Biochemist: How does a small helical binder cover a greasy patch ringed by charges of both signs? That is the problem posed by this site on an ArsR family transcriptional regulator from Planctomycetia.

The target is: MSADPEPAPPPQARIYEQLAGVGHALSNAHRLKMLNLLAHGEKTVGELAEATGQTTAAASANVRLLRNANLVTARKQGRTVHCRLTDEKVGELWLRLRDLGEVVLPEVRETMREEFDDAASISERELFEQIEGGGVTLLDLRPEEEYAAGHLPAARSVPFEVLGQSEPDLPRSGPLYVYCRGPFCARAVAGNRLLQKATRASQRLRFSVPEWRAAGLPVE

The starting minibinder is: SREDAIVAKRIAEIREEGLTENRDIIYFAHRAFLKANGPTDDDEALFGIIRVLQRVVDYFEAERAAQ

Computed backbone of the complex, before any changes:
């Protein structure tokens, strides 16, 4: 035994190496979109592939990278594997990263202004006060499975796909809000435009269930 | 362009159906998109719906205003 072993890295270095692995998992647009989707409920790899415009193979590879970083975990349900966020803090990290991007990335701010400028200025807490006061109509345009996994108080499930097939019976007056999966959700933009042109004034929220939960407000 | 062709097709279909109210025009165009593409979570497709719907509505609003 004449050769000395390599010294182990300092404990601090080992910690930073592990944290860097999380950073690697976050350094991809498809994976960030997957984290946003999974903040709204469990999904299969096939559902993630469809929602991100990827092949099943590409989505599977990206899910594996998220799982290797412990940001996503999976459980078997019969023949399918359902992905979920490992912890609510993963969803919070995504929200913080998104907010940071709006602060430091001019292209993000410009795109928000150009494409997502119809959002109401109301905050989560202000909306909650209105809901408790009554007279607010709130439509959840997400798929029904996401509504079932958790929704804003008093929200009605009206998936975007059914707006054109049957018009929901809406109160004639009072604030009308719609939401989907957050500040750049195309479903909410499209659904808000449909309602504004077809029925009556509506406003799109710039938040959804993950932001509501992070604000400490009750989810139903 | 492809978008131009879709818009033209929707306008022709709406005329054939005799639809005149914005609500009916919008819901017709929305249903036609879903029939052609199925339900979708694809953001690019959903933004395409927004553009097509707006252009179809603008066309008929301009036509009505011109009398």

Structural biologist: It has to bury target Phe160, Ala190 and Leu194 while accommodating the arginines, lysines and glutamates around them. All the structures and binding changes here are computational predictions, not observations.

Biochemist: In the binder, Asp43 forms a salt bridge with target Lys33 and touches Ala186. What does D43F do?

Structural biologist: It is predicted to be tolerated. Phe43 rests against target Phe116 and Ala186, so nonpolar contact may offset the lost ion pair. Without a gain, the starting design remains the current lead.

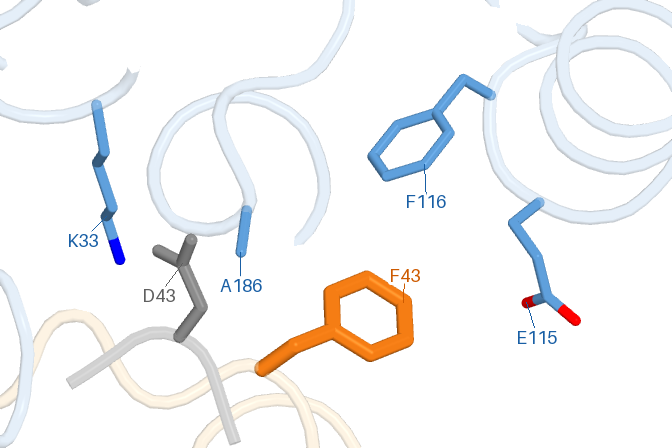
D43F near target Lys33, Phe116 and Ala186, with the old side chain gray, the new one orange and target residues blue. In every panel, a dashed line is a polar contact in that particular model; the text follows the consensus of the predictions, so the two can differ.

Biochemist: Ile49, in the binder's third helix, touches target Phe160. What about I49F?

Structural biologist: Predicted affinity rises sharply, and this mutant becomes the current lead. Phe49 reaches both Phe160 and Leu194 on the target, suggesting that its flat ring fits the hydrophobic space between them.

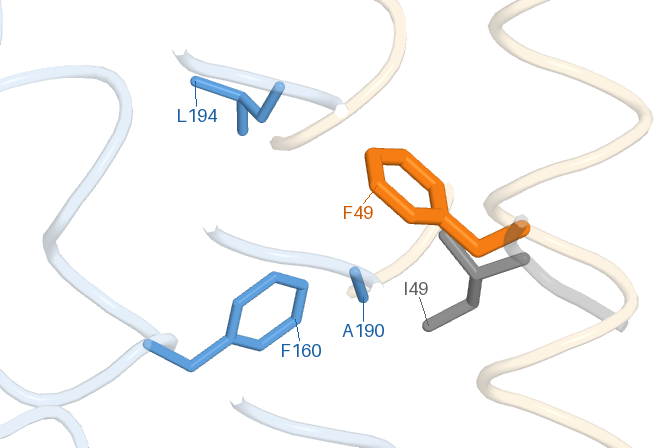
I49F beside target Phe160, Ala190 and Leu194.

Biochemist: On that background, what happens with Q54D? Gln54 lies against target Lys197.

Structural biologist: By the model, binding is about as likely as before, so Gln54 stays. The aspartate pairs with target Arg193 and Lys197, but exposed salt bridges may only just repay the cost of displacing water.

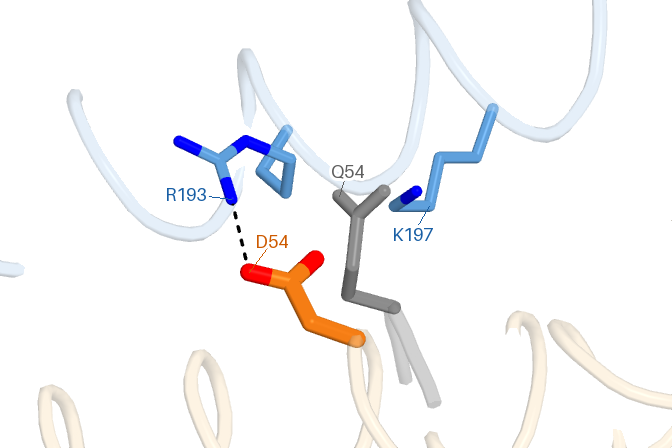
Q54D with target Arg193 and Lys197.

Biochemist: Asp41, in a binder loop, touches target Ala51 and pairs with Arg181 and Arg187. How does D41W fare?

Structural biologist: That replacement is predicted to be damaging. Tryptophan finds target Phe160, Glu161 and Arg187, but this packing probably cannot make up for losing a carboxylate between the arginines.

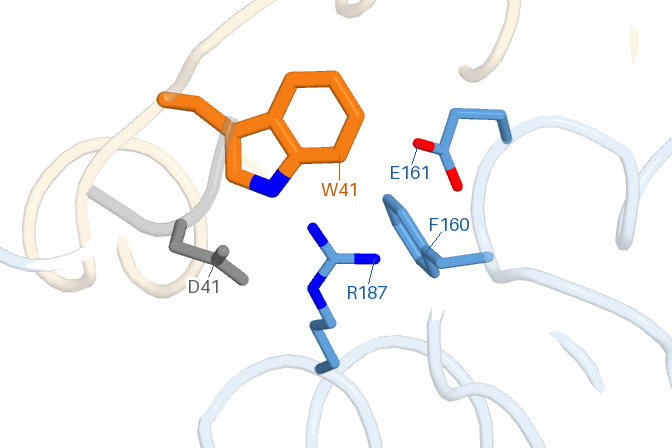
D41W near target Phe160, Glu161 and Arg187, with the old binder laid onto the new pose.

Biochemist: In the binder's second helix, Arg23 pairs with target Glu167, touches Pro168 and sits near the similarly charged Arg172. And R23K?

Structural biologist: Predicted affinity holds about level, leaving the current lead unchanged. Lysine makes no stable target contact, so that particular salt bridge appears dispensable when a long, positive side chain remains.

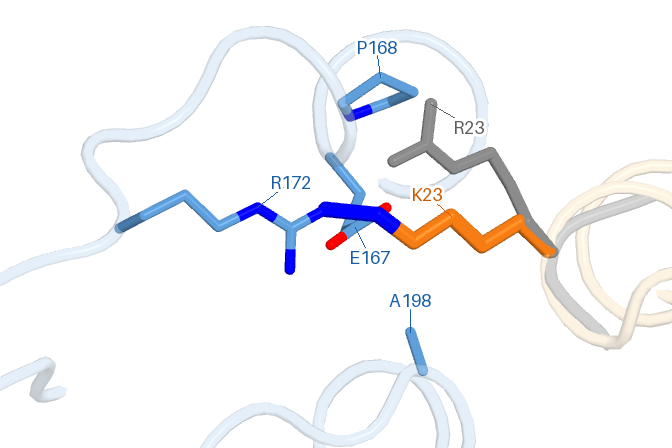
R23K near target Glu167, Pro168 and Arg172.

Biochemist: Back at Asp43 and its bridge to target Lys33, what does D43E do?

Structural biologist: The model treats it as tolerated, and it is not adopted. Glutamate loses the bridge and only grazes target Ala186, which suggests that this ion pair contributes little.

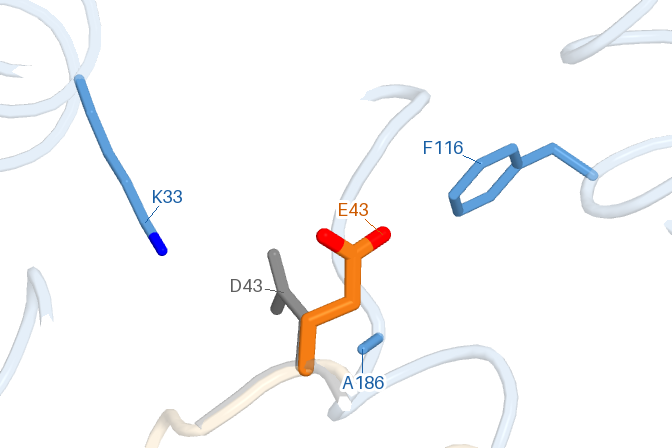
D43E with target Lys33, Phe116 and Ala186.

Biochemist: Binder Phe47 sits against target Phe116 and Ala186. What follows from F47W?

Structural biologist: There is little change in predicted affinity, so Phe47 stays. Tryptophan keeps those partners and adds target Glu115 and Val189. There seems to be room for a larger ring, but no reward for it.

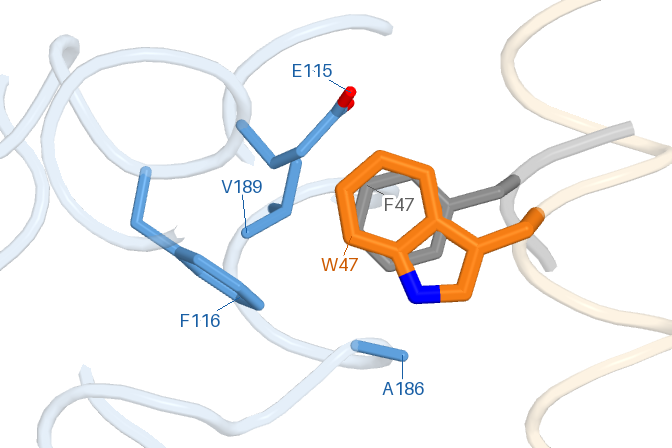
F47W among target Glu115, Phe116, Ala186 and Val189.

Biochemist: R23E reverses the charge that pairs with target Glu167 near Arg172. What is the result?

Structural biologist: This mutant is less likely to bind, by the model. Glu23 merely brushes target Arg172 and Ala198, and a negative charge may be unwelcome near Glu167.

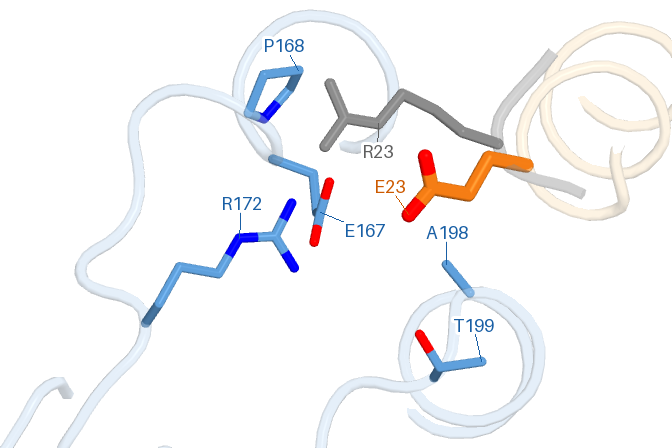
R23E near target Glu167, Arg172 and Ala198.

Biochemist: Ile26, on the second helix, contacts target Leu194, Lys197 and Ala198. What about I26L?

Structural biologist: Predicted affinity falls steeply. Leucine keeps Lys197 and Ala198 but loses Leu194. Elsewhere, binder Phe33 parts from target Phe160, and binder Val57 and Asp58 from Lys197. Branching farther from the backbone may disturb how the helices seat.

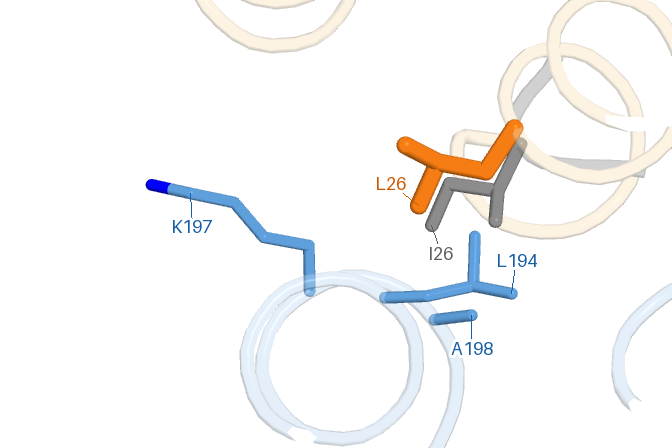
I26L beside target Leu194, Lys197 and Ala198.

Biochemist: Binder Tyr27 lies over target Gly164 and Gln165. How does Y27N compare?

Structural biologist: It is predicted to be tolerated, though it does not displace the current lead. Asparagine forms a hydrogen bond to the backbone of target Gln165, perhaps compensating for the ring's packing.

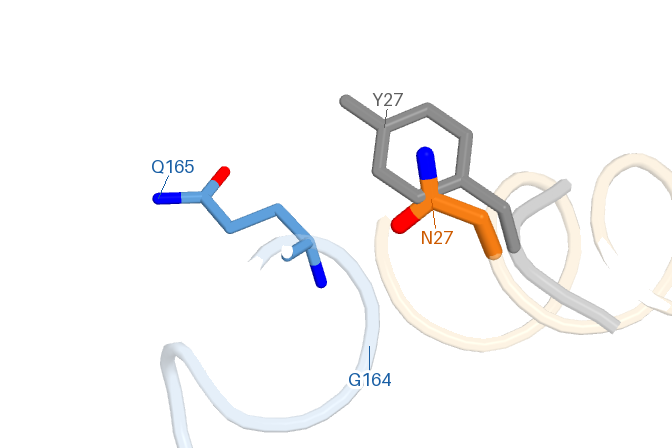
Y27N with target Gly164 and Gln165.

Biochemist: Phe49 spans target Phe160 and Leu194. What happens with F49W?

Structural biologist: By the model, binding becomes far less likely. Tryptophan touches both, plus target Ala190, but binder His30 loses target Leu163 and binder Phe33 loses Phe160. The larger ring probably nudges its neighbors off the surface.

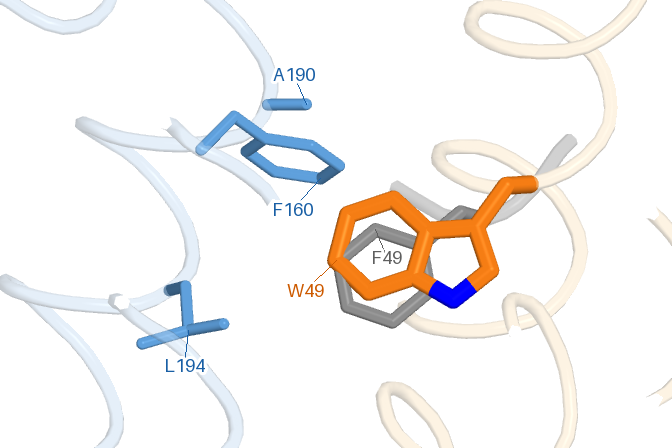
F49W beside target Phe160, Ala190 and Leu194.

Biochemist: And R23A, at the arginine that meets target Glu167 and Pro168?

Structural biologist: It is predicted to be severely damaging. Alanine has no lasting target contact, and binder Tyr27 and His30 lose their interactions with target Gly164. Lysine also lacks a partner yet is tolerated, so length and positive charge may matter in ways the direct contacts do not explain.

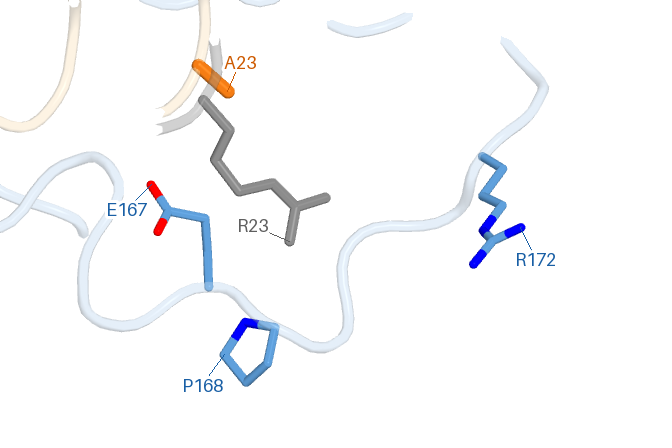
R23A near target Glu167, Pro168 and Arg172.

Biochemist: Leu53, on the third helix, rests on target Leu194. What does L53W do?

Structural biologist: Predicted affinity falls a long way. Trp53 lies against target Arg193 and Lys197 instead, while binder His30 loses target Glu161 and Leu163. The indole is probably too bulky for the place that leucine occupies.

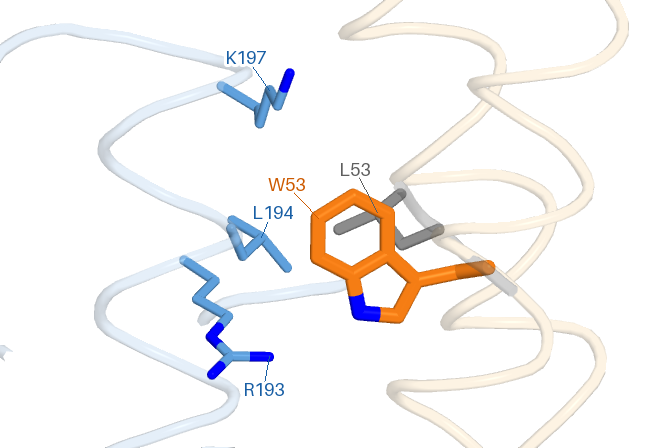
L53W with target Arg193, Leu194 and Lys197.

Biochemist: What about F49V, at the ring touching target Phe160 and Leu194?

Structural biologist: That mutant is much less likely to bind, according to the model. Valine scarcely reaches Phe160. Taken with isoleucine and tryptophan, it suggests a space matched to phenylalanine in both size and shape.

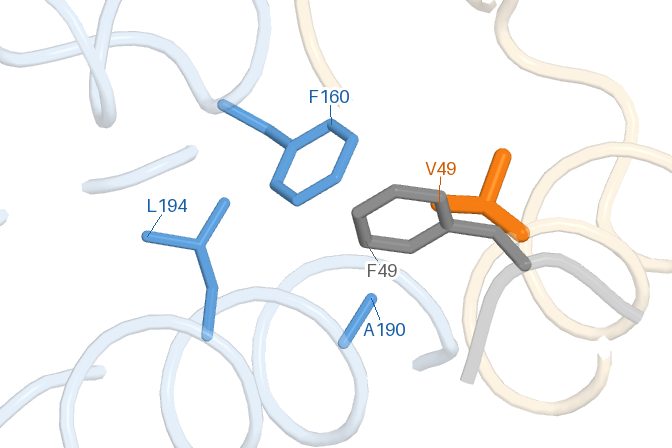
F49V beside target Phe160, Ala190 and Leu194.

Biochemist: Returning to Ile26, against target Leu194, Lys197 and Ala198, how does I26A fare?

Structural biologist: The replacement is predicted to be advantageous and joins the current lead. Alanine retains Lys197 and Ala198, while binder Arg23 reaches Ala198 and binder Tyr27 gains a hydrogen bond to target Glu167. A small side chain may let the helix settle more comfortably. Both alanine and leucine give up Leu194, so that loss cannot explain their opposite outcomes.

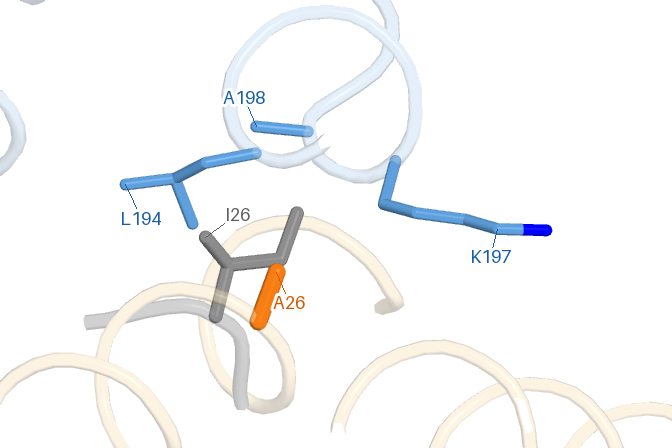
I26A beside target Leu194, Lys197 and Ala198.

Biochemist: Which design ranks highest overall?

Structural biologist: The one carrying I49F and I26A, which has a confidently modelled interface and far higher predicted affinity than the start.

Its sequence is: SREDAIVAKRIAEIREEGLTENRDIAYFAHRAFLKANGPTDDDEALFGFIRVLQRVVDYFEAERAAQ

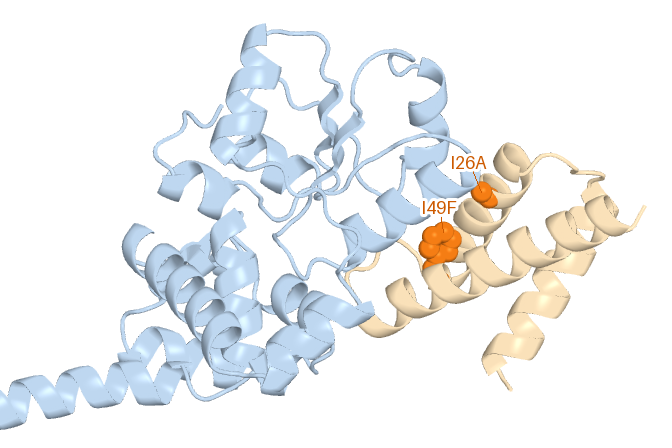
The whole final complex, with the target pale blue, the binder pale orange, and binder Ala26 and Phe49 as orange spheres.

Biochemist: So what does this target want from a binder?

Structural biologist: The predictions favor a closely fitted hydrophobic center: phenylalanine at binder position 49, over target Phe160, Ala190 and Leu194, with leucine at 53 and a small alanine at 26. Around it, they favor aspartate at 41, facing target Arg181 and Arg187, and a long, positive side chain at 23. Binder positions 27, 43, 47 and 54 are more forgiving of the replacements tried, and new contacts there bring no clear gain.

They argue against tryptophan at 41, 49 or 53, valine at 49, leucine at 26, and alanine or glutamate at 23. On this surface, a side chain that lets its neighbors sit well appears to be worth more than one that simply touches more of the target.